Side-chain swaps in a nanobody designed against a Vibrio YheU family protein

Target, a YheU family protein from Vibrio: MRIPHHLLSEETFESLVSQFVSEVEGSDLDPTLFSDRVQSAKDLIEKGEIIILFSEMEEAPFLLTKSQCIERFKRIPEYLS

Starting nanobody: QVQLQESGGGLVQAGGSLRLSCAGSGRFSSSYVLAWFRQAPGKEREFVSSILWDVDFTVYRDSVKGRFTIARDNAANAVYLQMNSLKPEDTAVYYCAAKRLGSKQYYWGQGTQVTVSS

The two are predicted to dock like this:
């Protein structure tokens, strides 16, 4: 189930994006630039290249890229209305 | 398993440029992170740069930001590291690495030597 980021609290959204960034970057990087890397990922979410999904089974949001969505679901999930 | 082969290393004077290439034996999927690490003699291996295979999300070590550029080529199933304004402290063996998102385990190439003379 796809959701827009504004349905998440600011804290939850920040945490979700931060974990995604941490999975891409090395552990020895300068933390003072971490916020810039998080903002870059948020820009990709705004553009629709990274999709926020909600897992009903885990009762939690998670992120996939558009290509990952197509691979897993055979389409890009639609927003719930 | 993905096997990785680096190329493009060599000797260059300070201020010079090199382009490293990393070819994968199997197709990378949308969930792969491709990365470059480096290791100088007597030092620990350190992260240099990474890219998500299917989107333009890149990360750089601070000391190389603005000088190095990581890029992917889907047709060639390859990742490149363009290294400009090289400094002697960039001298190291450079390793290509790949992992799936959510994994802690990288697959490693054999490494390519980069030597920057003053």
């Amino acid at each position: 189930m796809r959701i827009p980021h504004h349905l998440l609290s600011e804290e939850t959204f920040e945490s979700l994006v931060s974990q995604f960034v941490s999975e891409v970057e090395g552990s020895d990087l300068d933390p003072t630039l971490f916020s810039d890397r998080v903002q870059s990922a948020k820009d990709l979410i705004e553009k629709g290249e990274i999709i926020i999904l909600f897992s009903e089974m885990e009762e939690a949001p998670f992120l996939l890229t558009k290509s990952q969505c197509i691979e897993r679901f055979k389409r890009i999930p639609e927003y719930l209305s | 398993q993905v096997q990785l082969q680096e190329s493009g290393g060599g000797l260059v004077q300070a201020g010079g440029s090199l382009r490293l290439s990393c070819a994968g034996s199997g197709r990378f999927s949308s969930s792969y992170v491709l990365a470059w690490f480096r290791q100088a003699p007597g030092k620990e291996r350190e992260f240099v740069s990474s890219i998500l295979w299917d989107v333009d999300f890149t990360v750089y070590r601070d000391s190389v930001k603005g000088r190095f550029t990581i890029a992917r080529d889907n047709a060639a199933n390859a990742v490149y590291l363009q290294m400009n304004s090289l400094k002697p402290e960039d001298t190291a063996v450079y390793y290509c690495a790949a992992k799936r998102l959510g994994s802690k385990q990288y697959y490693w190439g054999q490494g390519t030597q980069v030597t920057v003379s003053s």

The site combines a helical stretch of the target from Phe20 to Glu25, the acidic loop after it, helical residues from Asp36 to Leu44, and a strand and helix spanning Leu63 to Glu71. The starting nanobody meets it with all three complementarity-determining regions (CDRs) and part of its framework. Residues are numbered sequentially along each chain, without an antibody numbering scheme.

All structures and outcomes here are computed, and none has been confirmed by experiment. Each candidate carries one or more swaps in the nanobody and is compared with the incumbent, the best design up to that point.

The first candidate is Leu101Arg in CDR3, where leucine only grazes target Phe20, Glu23, Val24 and Gln68. The predicted effect on affinity is beneficial, and this becomes the incumbent. Arg101 packs against target Phe20 and Glu23, forms a salt bridge with Glu23, and hydrogen bonds to Gln68 and the Leu63 backbone. Its long chain and charged tip probably reach polar partners that leucine cannot use.

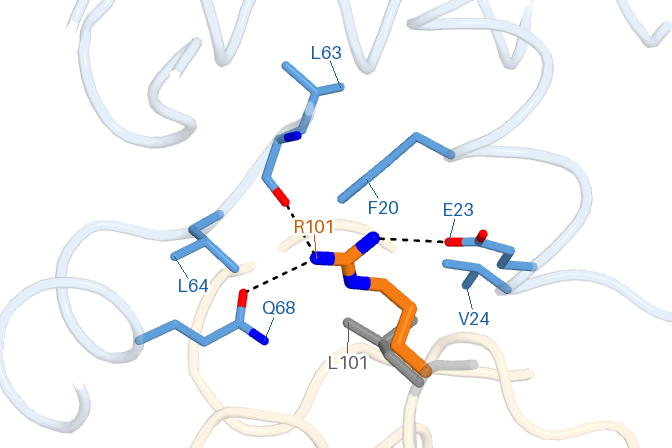
Leu101Arg beside target Phe20, Glu23, Leu63 and Gln68, with the old side chain gray, the new one orange and target residues blue. In every panel, a dashed line is a polar contact in that particular model; the text follows the consensus of the predictions, so the two can differ.

Gln105Glu changes a CDR3 residue that has no steady contact with the target. Modelled binding moves in neither direction, and the incumbent stays. Glutamate also finds no lasting partner, which may explain why an acidic target tolerates the added negative charge.

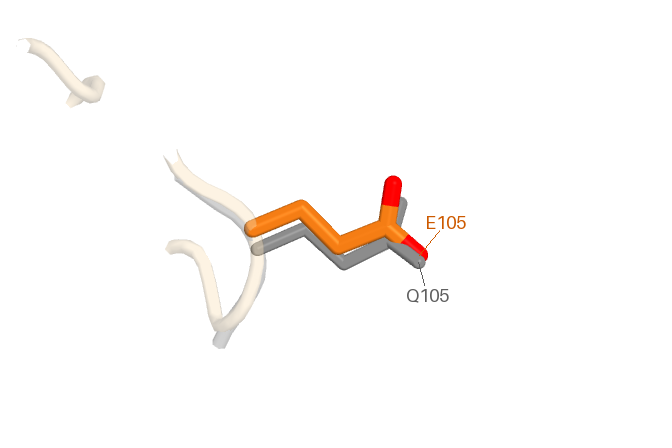
Gln105Glu, with no target residue near enough to be drawn.

The next candidate combines Gln105Glu with Val55Ser and Val59Ser in CDR2. Val55 rests on target Leu44, Glu49 and Thr65, and Val59 on target Glu25 and Arg37. Binding after these swaps is predicted to be stronger, and all three are carried forward. Ser55 just brushes target Thr65, Ser59 keeps Arg37, and Glu105 remains free. Elsewhere, the backbone of nanobody Ser30 gains hydrogen bonds to target Gln68 and Glu71, while nanobody Ser50 and Asp54 lose theirs to target Val24 and Thr65. The smaller side chains may let the nanobody settle differently. Gln105Glu did little alone, which points to the serines, but their contributions cannot be separated.

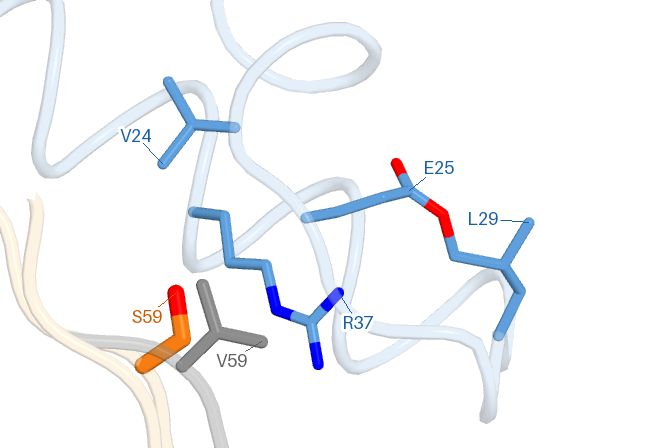
Val59Ser with target Val24, Glu25, Leu29 and Arg37.

Ser29Thr in CDR1 is paired with Asp54Ala in CDR2. Ser29 lightly touches target Glu71, while Asp54 packs on target Ser67 and hydrogen bonds to it through both side chain and backbone. Predicted affinity stays near that of the incumbent, which remains in place. Thr29 behaves like serine, Ala54 retains just the backbone bond, and nanobody Phe57 loses contact with target Val21. The aspartate side chain appears dispensable, although the two swaps could offset each other.

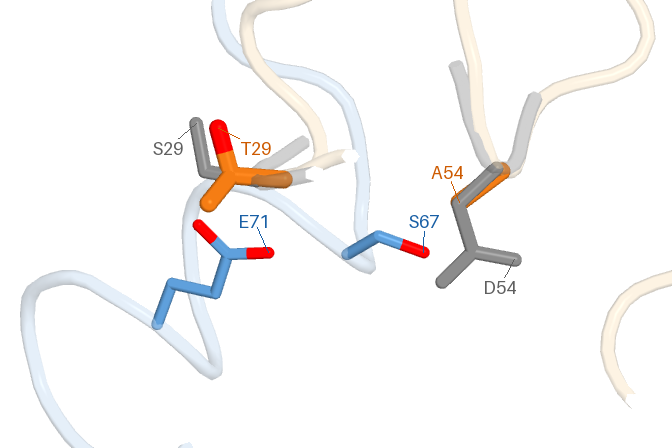
Asp54Ala and Ser29Thr with target Ser67 and Glu71.

Tyr106Phe removes a hydroxyl from a CDR3 ring that skims target Val24, Glu25 and Gly26. This variant seems, by computation, to bind about as strongly as the incumbent, and it is set aside. Phe106 still skims target Val24 and Glu25, so the hydroxyl probably contributes little in this pose.

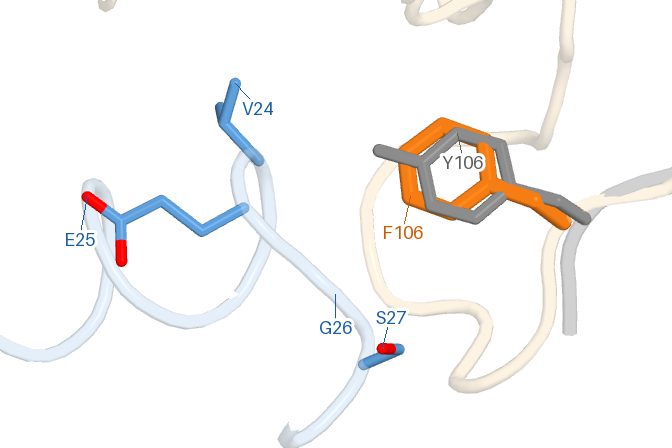
Tyr106Phe beside target Val24, Glu25, Gly26 and Ser27.

Asp56Gly removes a CDR2 side chain that packs on target Leu44 and lies near the like charge of target Glu49. The prediction flags a large affinity loss, and the swap is dropped. No reliable bound arrangement emerges. Relief of charge repulsion should have helped, so lost packing or a looser loop may be responsible, but the contacts do not settle the matter.

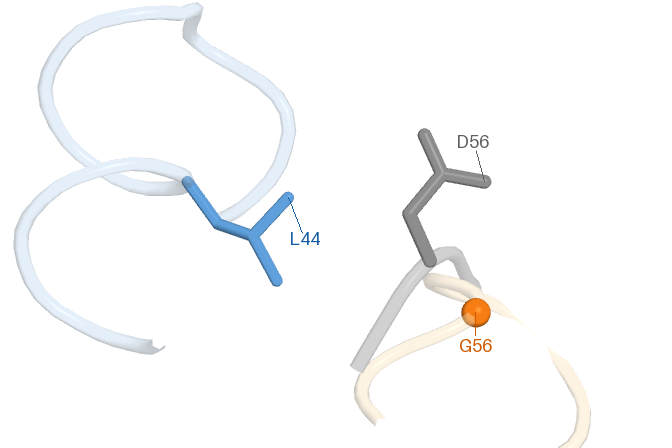
Asp56Gly beside target Leu44.

Ser55Lys and Phe57Ser come together in CDR2. Ser55 has only a light contact with target Thr65, whereas Phe57 lies against target Phe20, Val21, Val24, Arg37, Ser40, Ala41 and Leu44. The expected effect on affinity is strongly detrimental, so the incumbent stands. The complex cannot be modelled with confidence. Taking the ring out of a largely hydrophobic pocket is a plausible cause, though this candidate cannot exclude harm from the lysine.

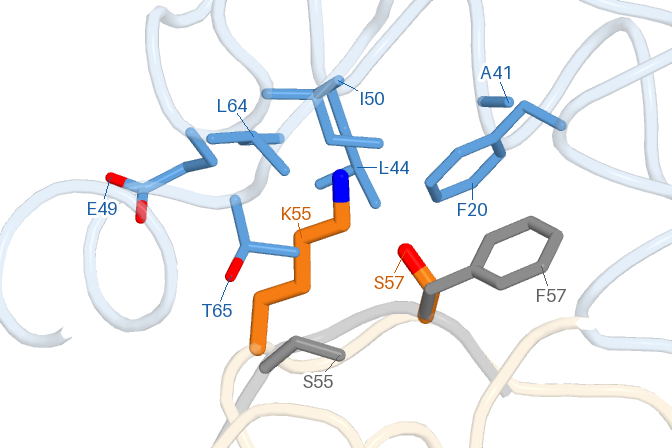
Phe57Ser and Ser55Lys laid onto the earlier design's pose, with target Phe20, Ala41, Leu44, Glu49 and Thr65.

Another candidate carries Ser55Tyr, Lys99Trp and Gly102His. Ser55 grazes target Thr65, and in CDR3 both the Lys99 side chain and the Gly102 backbone hydrogen bond to the backbone of target Glu23. Predicted binding moves sharply downward, and none of the swaps is kept. The nanobody has no dependable placement. Three bulky rings may crowd the interface and disrupt the bonds to target Glu23, but no single swap can be blamed.

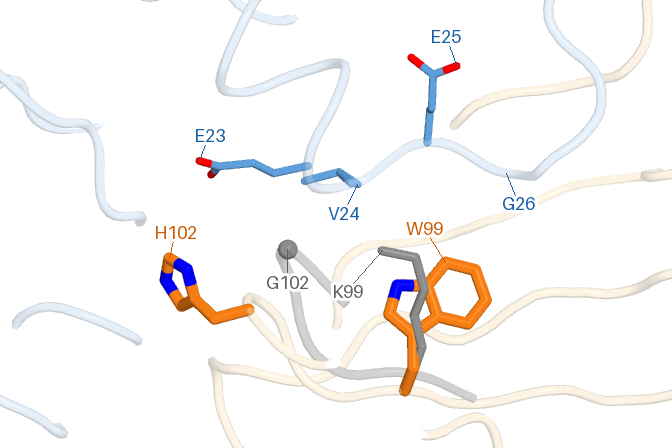
Lys99Trp and Gly102His laid onto the earlier design's pose, with target Glu23, Val24, Glu25 and Gly26.

Arg101Lys keeps the positive charge of a residue that engages target Phe20, Glu23, Leu63 and Gln68. Binding after the swap is modelled as weaker, and arginine is retained. Lys101 packs on target Glu23 and Val24 but makes neither the salt bridge nor the hydrogen bonds, and nanobody Ser30 loses its backbone bonds to target Gln68 and Glu71. Charge alone seems insufficient, since the broad guanidinium group of arginine can serve several acceptors at once.

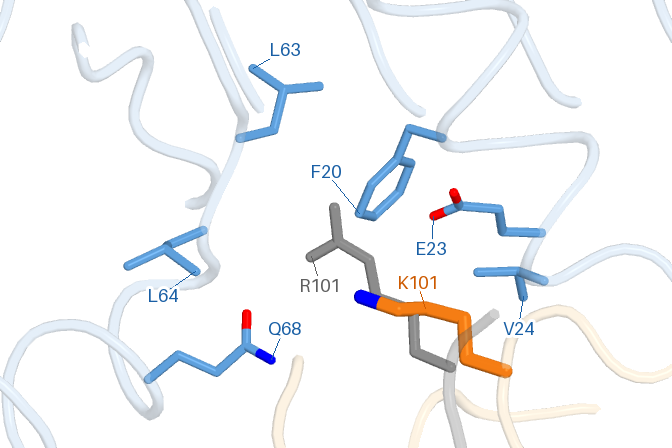
Arg101Lys with target Phe20, Glu23, Val24, Leu63 and Gln68.

Val33Pro alters a CDR1 residue that packs against target Val24. Computed affinity falls far below that of the incumbent, which is unchanged. No trustworthy pose is obtained. Proline lacks a backbone amide hydrogen and restricts the chain, so it may distort the strand that supports this hydrophobic contact.

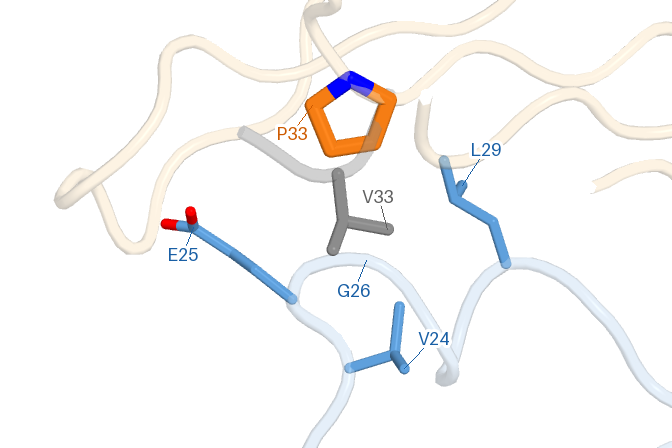
Val33Pro near target Val24, Glu25, Gly26 and Leu29.

Ser50Met in CDR2 is combined with Tyr106Phe. Ser50 is in marginal contact with target Val24, as Tyr106 is with target Val24, Glu25 and Gly26. The variant appears in the model to bind more strongly, and it becomes the incumbent with both swaps. Met50 packs on target Val24 and Leu29. Phe106 now packs on target Asp28 and Leu29, with a backbone hydrogen bond to Asp28. Nanobody framework residues Phe37 and Phe47 gain contacts with the same loop, while nanobody Ser30 loses contacts at target Ser67 and Gln68. Since Tyr106Phe alone changed little, methionine probably drives the gain by extending a hydrophobic cluster, perhaps in cooperation with Phe106.

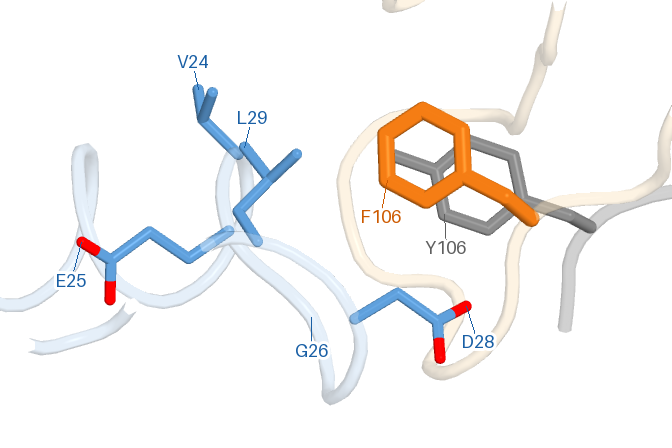
Tyr106Phe with target Val24, Glu25, Gly26, Asp28 and Leu29.

Phe57Asn replaces the ring that sits among target Phe20, Val24, Arg37, Ser40, Ala41 and Leu44. The model flags a severe loss of affinity, and Phe57 stays. The variant yields no confident complex. A small polar amide presumably cannot fill the pocket or cover its nonpolar walls, and here no second swap complicates the reading.

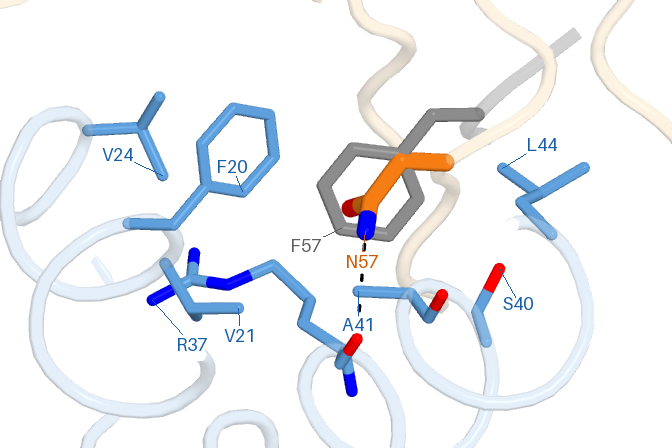
Phe57Asn among target Phe20, Val24, Arg37, Ser40, Ala41 and Leu44.

Ser103His modifies a CDR3 residue that lies loosely against target Glu23 and Gly26. Essentially no effect on affinity is expected, and the swap is not adopted. Histidine makes the same faint contacts, suggesting that this side chain points mostly toward solvent.

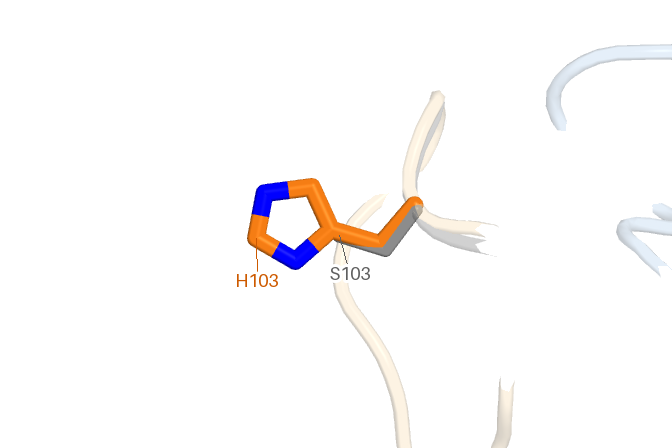
Ser103His, with no target residue close enough to be shown.

Asp54Tyr replaces an aspartate that, in the present incumbent, packs on target Thr65 and Ser67, hydrogen bonds to Thr65, and bonds to Ser67 through its backbone. The direction of predicted binding is steeply downward, and the incumbent holds. No convincing docked structure results. Alanine was tolerated here in a paired swap, so excess bulk is a likelier cause than loss of the carboxylate.

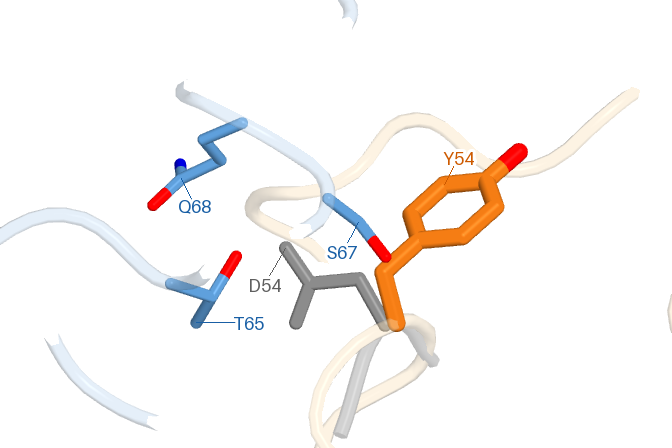
Asp54Tyr laid onto the earlier design's pose, with target Thr65, Ser67 and Gln68.

Lys99Tyr removes an amine that now hydrogen bonds to the backbone of target Glu23 and Val24. Binding is predicted to be much weaker, and the lysine is kept. The bound position becomes uncertain. A slender, positively charged side chain suits the carbonyls exposed at the end of a helix, and a rigid ring probably cannot substitute. This reading also fits the earlier candidate containing Lys99Trp.

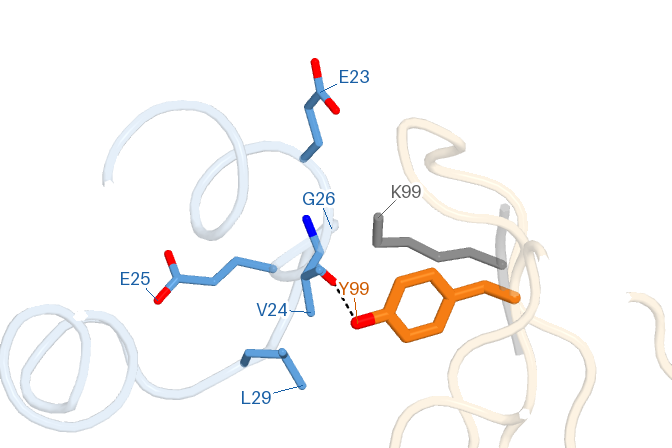
Lys99Tyr near target Glu23, Val24, Glu25, Gly26 and Leu29.

Phe57Thr puts a short, branched residue in place of the ring that spans the target pocket from Phe20 and Val24 to Leu44. Modelled affinity is greatly diminished, leaving the incumbent as it is. Again there is no reliable pose. As with serine and asparagine, the side chain is probably too small and polar, and its methyl group does not appear to compensate.

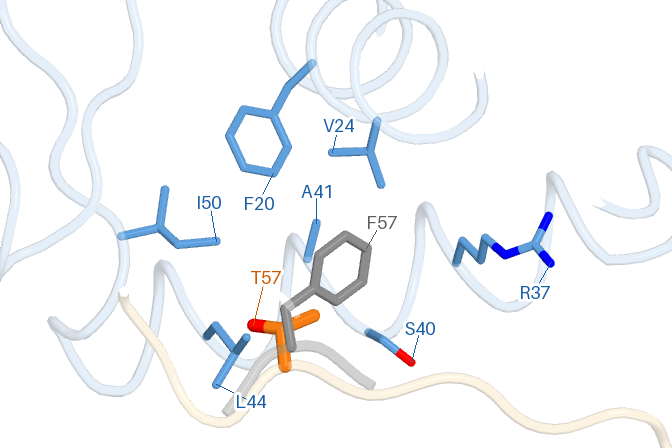
Phe57Thr laid onto the earlier design's pose, with target Phe20, Val24, Arg37, Ala41 and Leu44.

Asp54Gly removes the side chain that packs on target Thr65 and Ser67 and hydrogen bonds to Thr65. This variant seems, in the prediction, to bind far more strongly, and it takes over as incumbent. Gly54 keeps the backbone bond to target Ser67. Nanobody Ser30 regains its packing on target Ser67 and Gln68 and its backbone bond to Gln68, while nanobody Leu52 and Arg101 lose contact with target Val24. Glycine may permit a closer approach or a turn geometry that other residues resist, which would fit the neutral result with alanine and the large loss with tyrosine.

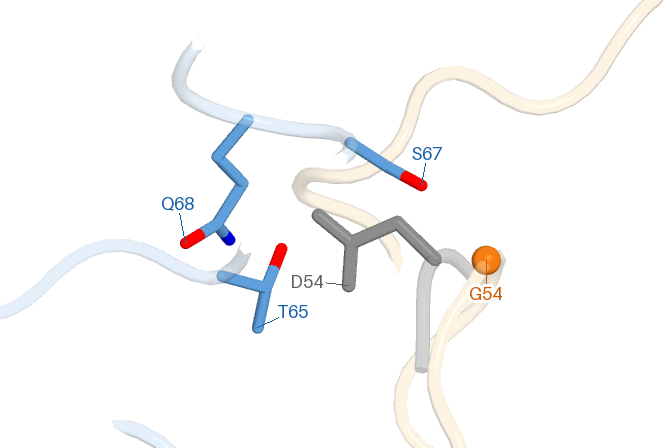
Asp54Gly beside target Thr65, Ser67 and Gln68.

This last incumbent is the best design overall. It carries Ser50Met, Asp54Gly, Val55Ser, Val59Ser, Leu101Arg, Gln105Glu and Tyr106Phe, has a confidently modelled interface, and is predicted to bind far better than the starting nanobody.

Final nanobody: QVQLQESGGGLVQAGGSLRLSCAGSGRFSSSYVLAWFRQAPGKEREFVSMILWGSDFTSYRDSVKGRFTIARDNAANAVYLQMNSLKPEDTAVYYCAAKRRGSKEFYWGQGTQVTVSS

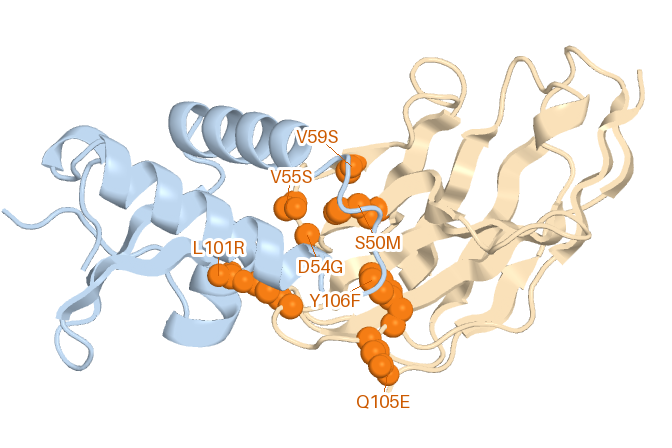
The final complex, with the target pale blue, the nanobody pale orange and side chains that differ from the start shown as orange spheres.

For this target, the predictions favor a hydrophobic center flanked by well-placed hydrogen bond donors. Nanobody position 57 needs a large nonpolar side chain, here phenylalanine, in the pocket lined by target Phe20, Val24, Ala41 and Leu44. Nanobody Val33, Phe37, Phe47, Met50 and Phe106 together cover target Val24 and Leu29. Arginine is preferred at nanobody position 101 to link target Glu23, Leu63 and Gln68, and lysine at 99 to meet the backbone of target Glu23 and Val24. In CDR2, glycine at 54, with serines at 55 and 59, accompanies a close fit of nanobody Ser30 against target Gln68 and Glu71. Nanobody positions 103 and 105 tolerate the changes tried. The predictions argue against small polar residues at 57, aromatic rings at 54 or 99, proline at 33, glycine at 56, and lysine as a stand-in for Arg101.